# A Minibinder against a Bacterial Carboxymuconolactone Decarboxylase Family Protein

The target is a carboxymuconolactone decarboxylase family protein from Bacteria. The structures and the binding outcomes given below all came from a structure prediction model; none was measured.

Target sequence: MGVPIDYVRIEPGIGQALGALHTYVRKTALDPRLLHLIDIRVSQINGCAYCLDLHCEEARRDGEAQQRLDVLAAWWETELFTPTEQAALRFAEHVTRIPTDKGTDESYAQLKELFSDQEIVQLLGAVIDINAWNRLAITTSRQPKRRNTAGS

Starting binder sequence: SDEDYREAFEPDARRFRRAVEELRDDGTLSSMDADLMLSYVDSMEDEFEREPDGGEELFEDFLSDLDDYLKPFLGITLEELLARR

Structure prediction before any mutation:
């Protein structure tokens, strides 16, 4: 359980600083739909309800299939994700769990087959970005807004 | 007066929300950045309700903070953004 602090009002500078990182990630040439999968999967691992709600809606708005979102937490058990998506997701999980995950060499080798070194650094930036947002949102107890979905 | 600033806030907040939502919908703002800006306006609305005697200070905070949000991302001022509405 986080500490309920309205950081958006009290210290807008932290959101502004992280927003600049988020803008950098969005201006890369990485596929925005791949970035949504990363945002969502990392948010599942860290348990950030606020970020899950926001990024799942964003993914659906950009045409992501509900079935793929429903099973993303078990992406390795299905053929619904491409080899490129699987490599990026495995990398995102490793970086997120970095204190306890020892699979870095294998994940990096797979990435080098599918991504340039520049793209790998951009993917790393994307994973760092969402982890930072997850930590900020969870720790300050930021909540998804309750929506009336009956008429959507 | 403090009430005058409170009354000025509401139309500007409404116009700002519309502008942010349009920029999010056209892809100029990410959903994350848009949600932060909209959440800031929500917090200011709550503050105006709780602090009726703070209207001038709260309105000045509103203008200054939103300009600081806008500059790193869009390169425009709050006044310029509201003019698009």
């Amino acid at each position: 359980m986080g500490v309920p602090i309205d950081y958006v009002r009290i210290e807008p500078g932290i959101g502004q600083a992280l927003g600049a990182l988020h803008t950098y990630v969005r201006k890369t040439a990485l596929d925005p739909r791949l970035l949504h999968l990363i945002d969502i999967r990392v948010s599942q691992i860290n348990g950030c309800a606020y970020c899950l709600d926001l990024h799942c809606e964003e993914a659906r708005r950009d045409g992501e299939a509900q079935q793929r979102l429903d099973v993303l937490a078990a992406w390795w058990e299905t053929e619904l994700f491409t080899p490129t998506e699987q490599a990026a997701l495995r990398f995102a999980e490793h970086v997120t769990r970095i204190p306890t995950d020892k699979g870095t060499d294998e994940s990096y080798a797979q990435l080098k087959e599918l991504f340039s070194d520049q793209e790998i650094v951009q993917l790393l930036g994307a994973v760092i970005d969402i982890n930072a947002w997850n930590r900020l949102a969870i720790t300050t107890s930021r909540q998804p807004k309750r929506r009336n979905t009956a008429g959507s | 007066s403090d009430e005058d600033y409170r009354e000025a806030f509401e139309p500007d907040a409404r116009r700002f929300r519309r502008a942010v939502e349009e920029l999010r919908d056209d892809g100029t703002l990410s959903s994350m950045d848009a949600d932060l800006m909209l959440s800031y306006v929500d917090s200011m609305e709550d503050e105006f309700e709780r602090e009726p005697d703070g209207g001038e200070e709260l309105f000045e905070d509103f203008l200054s903070d939103l300009d600081d949000y806008l500059k790193p991302f869009l390169g425009i001022t709050l006044e310029e953004l509201l003019a698009r509405r």

1. The first step made one change, Y69→F, on the binder's third helix. In the parent sequence, here the starting design, Y69 packed against the target's P12 and Q16. The Y69→F variant showed essentially unchanged predicted binding, and the parent sequence was kept. F69 still packed on the target's Q16 but no longer on P12. The two side chains differ only by a hydroxyl group, so the aromatic ring probably supplies most of what this position offers.

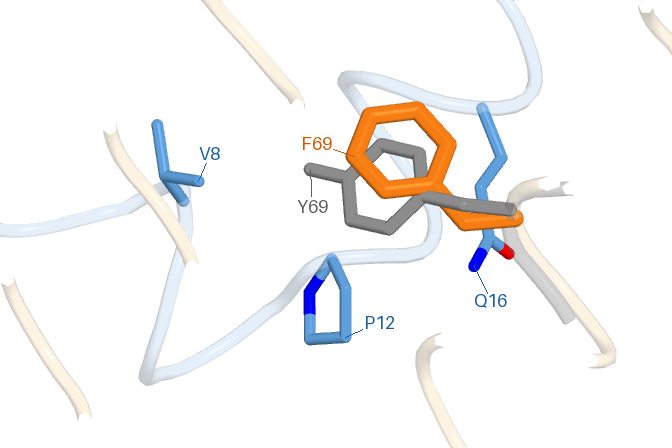
Y69→F on the binder, with the old side chain in gray, the new one in orange and the target's V8, P12 and Q16 in blue. Throughout, dashed lines are the polar contacts of just the one model drawn; the discussion ignores those that don't recur across predictions.

2. The second step combined G27→Q, in the loop between the first two helices, with L36→V, on the second helix. G27 had made a backbone hydrogen bond to the target's R26, and L36 had packed on the target's Y7 and W133. As for G27→Q with L36→V, the binder ended up binding worse by prediction, and the parent sequence stood. The model could not place this variant reliably against the target, so there are no new contacts to compare. Valine is smaller than leucine and may fill the space beside Y7 and W133 less well, but the two changes were not separated.

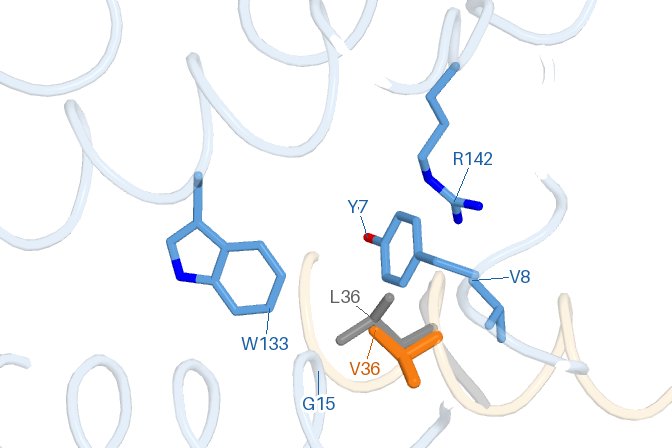
L36→V, laid onto the earlier design's pose, with the target's Y7, V8, G15, W133 and R142.

3. The third step changed a single residue, D33→L, on the second helix. D33 had only grazed the target's G19, H22 and T23. D33→L, within the binding region of the binder, strongly favored binding to the target in the prediction, and the variant became the new parent sequence. L33 packed on the target's H22, and the neighboring S30 came to pack there too. The likely reason is that a nonpolar side chain can pack closely where a charged one found no partner. Because the change was made alone, the gain can be assigned to it.

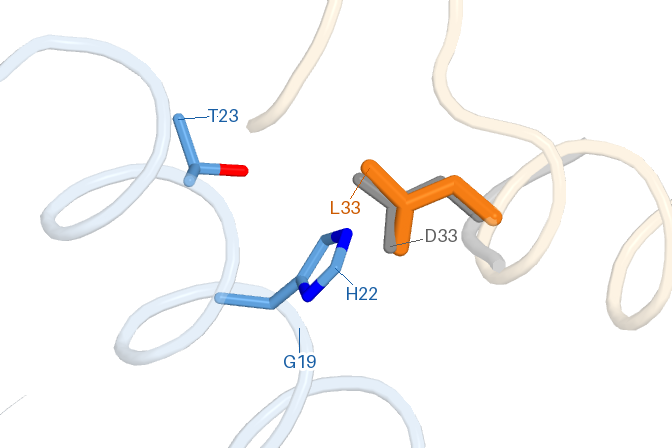
D33→L, with the target's G19, H22 and T23.

4. The fourth step joined S31→E and Y40→H, both on the second helix. S31 had packed on the target's L54 and E58, made a backbone hydrogen bond to E58 and hydrogen-bonded to R61. Y40 had packed on the target's V8 and R9. The S31→E, Y40→H variant showed poorer predicted binding, and the parent sequence was retained. E31 kept only its packing on E58, while H40 still packed on V8 and R9 and added a hydrogen bond to the backbone of V8. A likely contributor is repulsion between the new glutamate and the target's E58, both negatively charged, though the pair of changes leaves the share of each unknown.

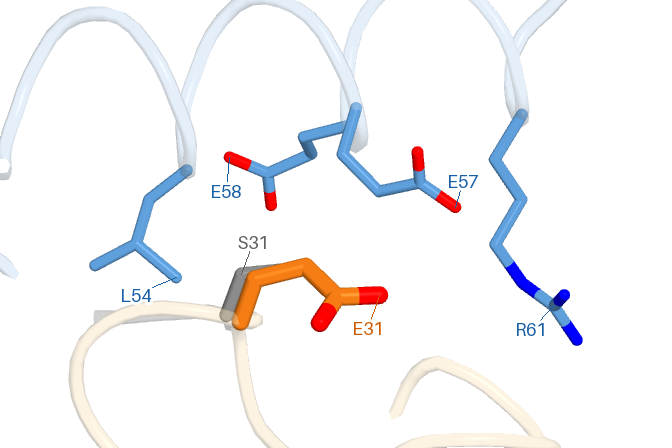
S31→E, with the target's L54, E57, E58 and R61.

5. The fifth step made two changes on the second helix, M32→L and D46→S. M32 had packed on the target's H22 and W133, whereas D46 had no lasting contact with the target. As for M32→L with D46→S, the binder ended up binding better by prediction, and this variant became the parent sequence. L32 packed on the target's Y50 and W133, and S46 remained without a contact. Nearby, L33 now reached W133 and P72 packed on Q16 and A20, but S31 lost L54 and L36 lost Y7. Contacts were exchanged more than added, so they do not clearly explain the gain, nor do they divide it between the two changes.

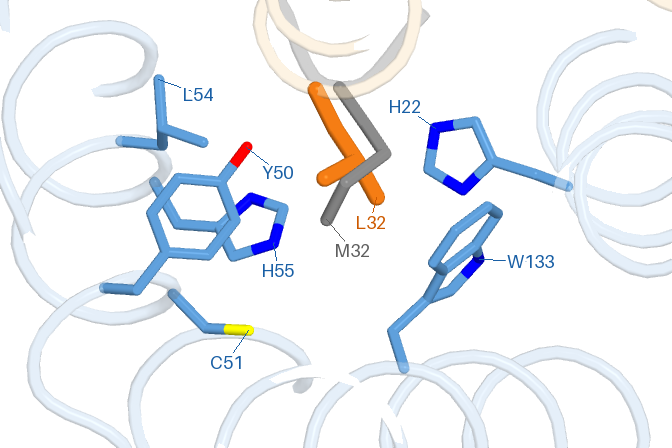
M32→L, with the target's H22, Y50, C51, L54, H55 and W133.

6. The sixth step paired S31→Y with L33→Q on the second helix. S31 touched the target's E58 and R61, and L33 packed on H22 and W133. S31→Y with L33→Q, within the binding region of the binder, strongly disfavored binding to the target in the prediction, so the parent sequence stayed in place. Y31 in fact reached more of the target, packing on L54, E57, E58 and R61 and keeping both hydrogen bonds. Q33 held H22 but lost W133, and D61 and D65 lost their salt bridges with R9. Putting a polar side chain where leucine had packed may have been costly, but the two changes were not tested apart.

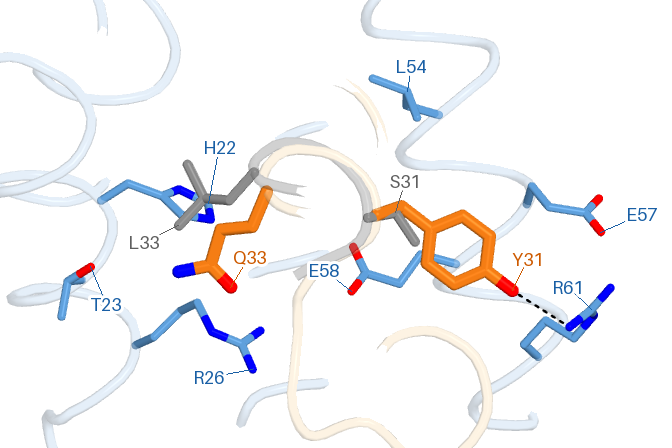
S31→Y and L33→Q, with the target's H22, T23, R26, L54, E57, E58 and R61.

7. The seventh step combined S31→D, on the second helix, with L58→Y and F73→V, on the third. S31 had the contacts with E58 and R61 already described, L58 only brushed the target's R9, and F73 packed on G15 and G19. The S31→D, L58→Y, F73→V variant showed far poorer predicted binding, and the parent sequence was kept. D31 formed a salt bridge with R61 but lay close to the like-charged E58. Y58 had no lasting contact, and V73 merely skimmed G19, T23 and K27. Valine's smaller side chain probably covers less of this surface than phenylalanine, though no single change can be held responsible.

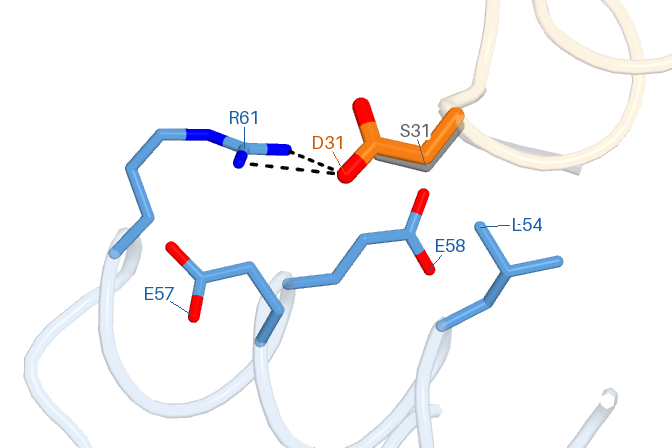
S31→D, with the target's L54, E57, E58 and R61.

8. The eighth step brought together S30→P, in the loop before the second helix, S31→F, near the start of that helix, and P72→A, on the third. S30 had packed on the target's H22 and R26 and hydrogen-bonded to H22. S31 had touched E58 and R61, and P72 had packed on Q16 and A20 with a backbone hydrogen bond to T23. As for S30→P, S31→F and P72→A, the binder ended up binding better by prediction, and the variant became the parent sequence. P30 kept its packing, F31 packed on E57, E58 and R61, and A72 kept only Q16. The larger surface of phenylalanine may have helped, but the three changes cannot be ranked.

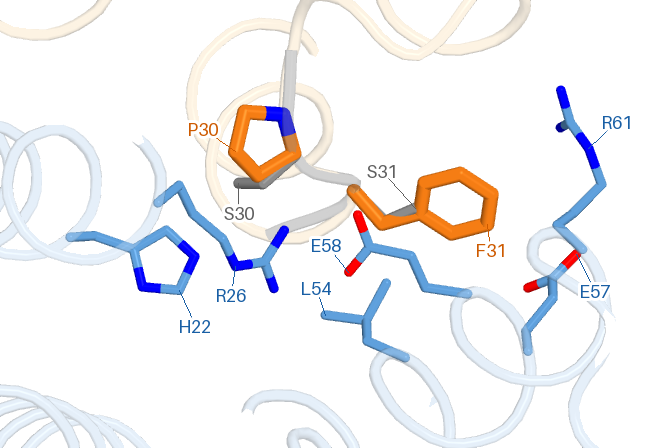
S30→P and S31→F, with the target's H22, R26, L54, E57, E58 and R61.

9. The ninth step made three changes: Y40→F and M44→L on the second helix, and L58→S on the third. Y40 packed on the target's V8 and R9, M44 packed on R9, and L58 had no lasting contact. Y40→F, M44→L and L58→S together disfavored binding to the target in the prediction, and the parent sequence was carried on. F40 kept both of its contacts, L44 lost R9, and S58 still touched nothing. S43 also lost its hydrogen bond to R9. The weaker hold on R9 may account for part of the decline, without showing which change mattered most.

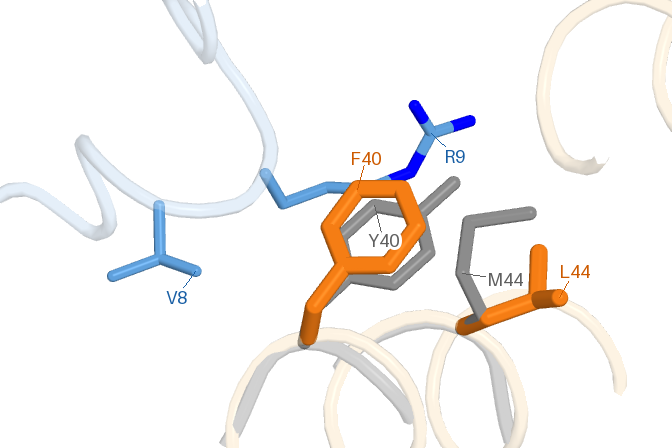
Y40→F and M44→L, with the target's V8 and R9.

10. The tenth step joined F9→I, on the first helix, to F73→M, on the third. F9 had no lasting contact with the target. F73 packed on the target's G15, Q16 and G19 and made a backbone hydrogen bond to T23. The F9→I, F73→M variant showed far poorer predicted binding, and the parent sequence remained. I9 was still clear of the target, while M73 kept G19 and the backbone bond but lost G15 and Q16. A flexible methionine probably covers this patch less well than a flat aromatic ring, although a contribution from F9→I cannot be excluded.

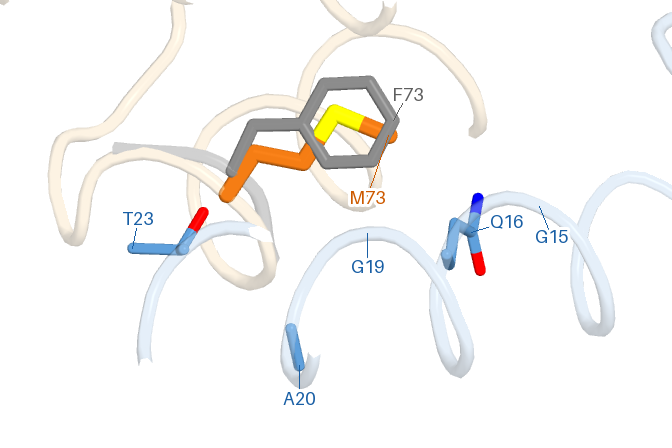
F73→M, with the target's G15, Q16, G19, A20 and T23.

11. The eleventh step combined L32→G, on the second helix, with F73→Y, on the third. L32 packed on the target's H55 and W133, and F73 had the contacts given in the previous step. As for L32→G with F73→Y, the binder ended up binding much worse by prediction, and the parent sequence was retained. G32 barely reached L54. Y73 kept every contact of F73 and added a hydrogen bond to the backbone of G15. Glycine has no side chain with which to pack, so the loss at position 32 is the more visible fault, but the pair does not prove it.

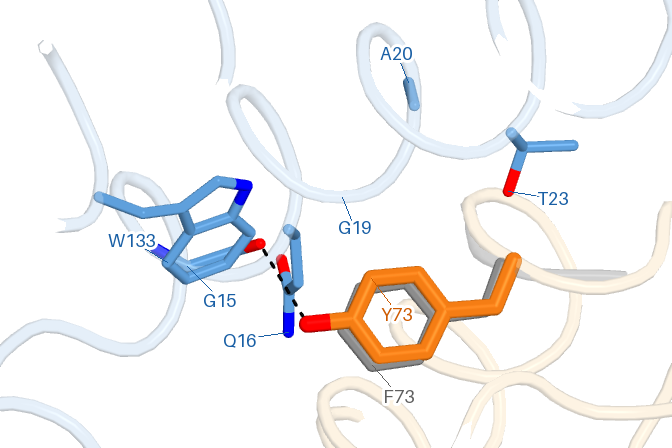
F73→Y, with the target's G15, Q16, G19, A20, T23 and W133.

12. The twelfth step made three changes on the second helix: L33→F, Y40→W and E47→S. L33 packed on the target's H22 and W133, Y40 on V8 and R9, and E47 packed on R9 and formed a salt bridge with it. L33→F, Y40→W and E47→S, within the binding region of the binder, strongly disfavored binding to the target in the prediction, so the parent sequence was unchanged. F33 packed on G19 and H22 but lost W133, W40 kept only V8, and S47 hardly touched R9. Serine carries no charge to pair with arginine, which probably hurt, but the three effects remain mixed.

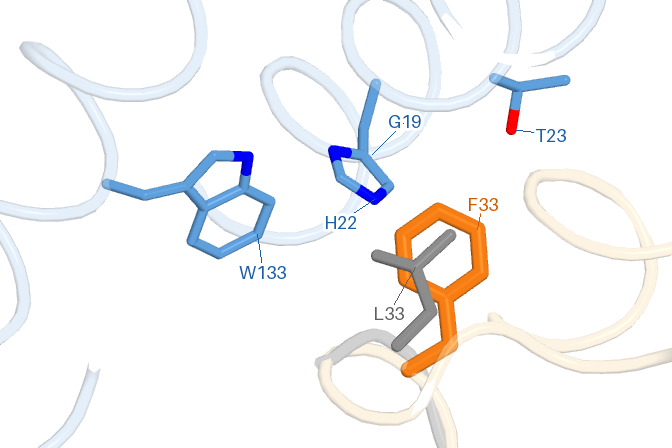
L33→F, with the target's G19, H22, T23 and W133.

13. The thirteenth step tested Y40→H by itself. Y40 packed on the target's V8 and R9. The Y40→H variant showed poorer predicted binding, and the parent sequence was kept. H40 made only slight contact with V8 and R9, and S43 lost its hydrogen bond to R9. Histidine's smaller, more polar ring probably packs less well here than tyrosine's. With no other change present, the loss belongs to this one.

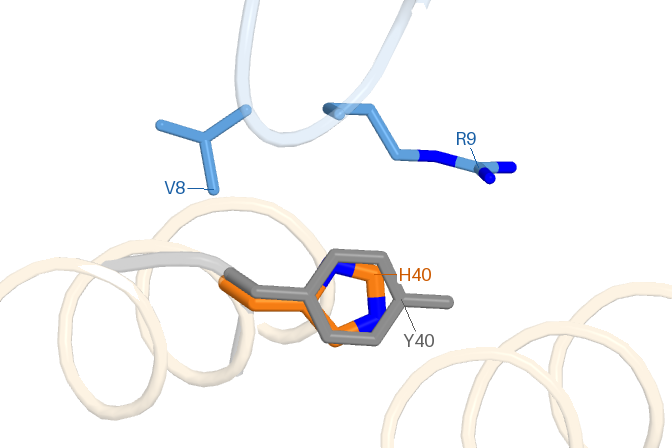
Y40→H, with the target's V8 and R9.

14. The fourteenth step combined R15→K and D26→R, on the first helix, with Y69→F, on the third. Neither R15 nor D26 had a lasting contact with the target. Y69 packed on P12 and Q16 and hydrogen-bonded to the backbone of V8. As for R15→K, D26→R and Y69→F, the binder ended up binding about as well as before by prediction, and the parent sequence was not replaced. K15 and R26 stayed free of the target, and F69 kept its packing but lost the hydrogen bond. That bond therefore seems to add little, in keeping with the first step.

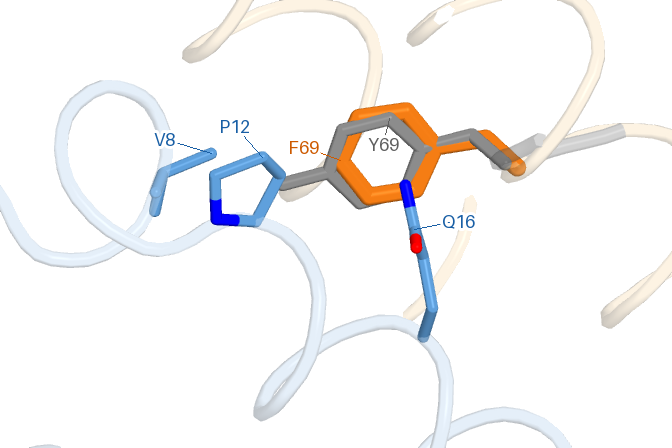
Y69→F, with the target's V8, P12 and Q16.

15. The fifteenth step joined S39→I and E47→Q, on the second helix, with Y69→L, on the third. S39 hydrogen-bonded to the target's R142, E47 held R9 by packing and a salt bridge, and Y69 had the contacts just described. S39→I, E47→Q and Y69→L together strongly disfavored binding to the target in the prediction, and the parent sequence stood. I39 packed on R142 without the hydrogen bond, Q47 hardly touched R9, and L69 only grazed Q16. Losing polar and charged partners for two arginines is a plausible cause, but the loss of the ring at position 69 may also have counted.

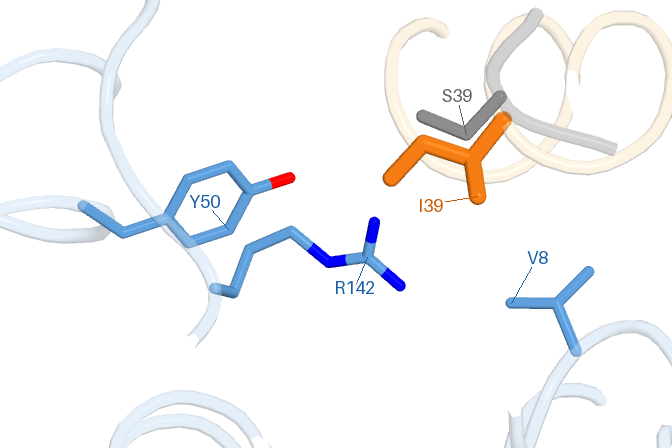
S39→I, with the target's V8, Y50 and R142.

16. The sixteenth step combined Y40→W, on the second helix, with Y69→I and F73→T, on the third. Y40 packed on the target's V8 and R9, Y69 on P12 and Q16, and F73 on G15, Q16 and G19. The Y40→W, Y69→I, F73→T variant showed far poorer predicted binding, and the parent sequence was again kept. W40 held only V8, I69 only Q16, and T73 only G19 along with its backbone bond to T23. Two aromatic rings were lost from the third helix, which probably reduced packing, though the changes were not separated.

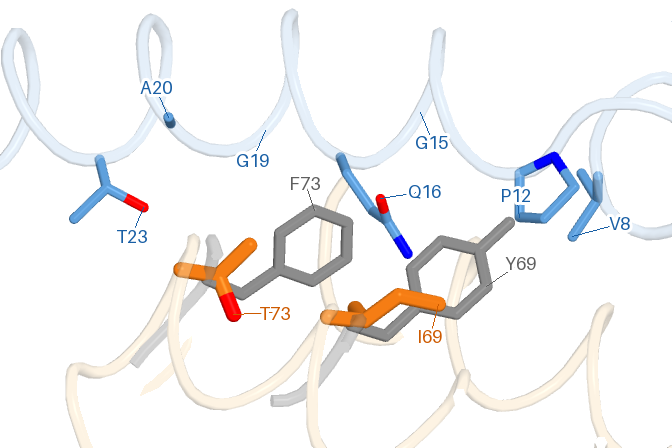
Y69→I and F73→T, with the target's V8, P12, G15, Q16, G19, A20 and T23.

The best design overall was the one from the eighth step, predicted to bind far better than the starting design. It carries S30→P, S31→F, M32→L, D33→L, D46→S and P72→A.

Final binder sequence: SDEDYREAFEPDARRFRRAVEELRDDGTLPFLLADLMLSYVDSMESEFEREPDGGEELFEDFLSDLDDYLKAFLGITLEELLARR

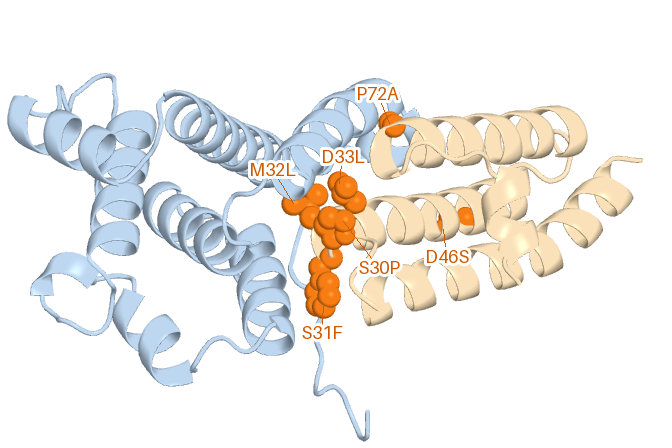
The whole final complex, with the target in pale blue, the binder in pale orange and the side chains that differ from the start as orange spheres.

What this target wants from a binder, as far as the predictions show, is a second helix that does most of the work and a third helix that supports it with aromatic rings. At position 33 they favor leucine, packed against the target's H22 and W133; this is the clearest lesson, since aspartate was replaced there alone. Leucines at 32 and 36 also face W133, and the variants that shortened them fared worse, though always alongside other changes.

Position 40 favors tyrosine against V8 and R9. Histidine was poorer when tested alone, while phenylalanine and tryptophan appeared only in losing combinations. Position 69 accepts tyrosine or phenylalanine about equally, but the sets containing leucine or isoleucine did much worse. Position 73 appears to want phenylalanine over G15, Q16 and G19, since every set that replaced it lost ground, even the one whose tyrosine kept all the contacts.

The target's arginines call for polar or acidic partners: S39 and D35 at R142, and S43 and E47 at R9. D35 was never changed, and S39 and E47 were changed only in groups, so their individual worth is uncertain. At position 31, phenylalanine belonged to a winning set, whereas glutamate and aspartate, close to the target's E58, belonged to losing ones. The predictions therefore advise against adding negative charge beside E58, polar side chains at position 33, and small or flexible replacements for the rings of the third helix.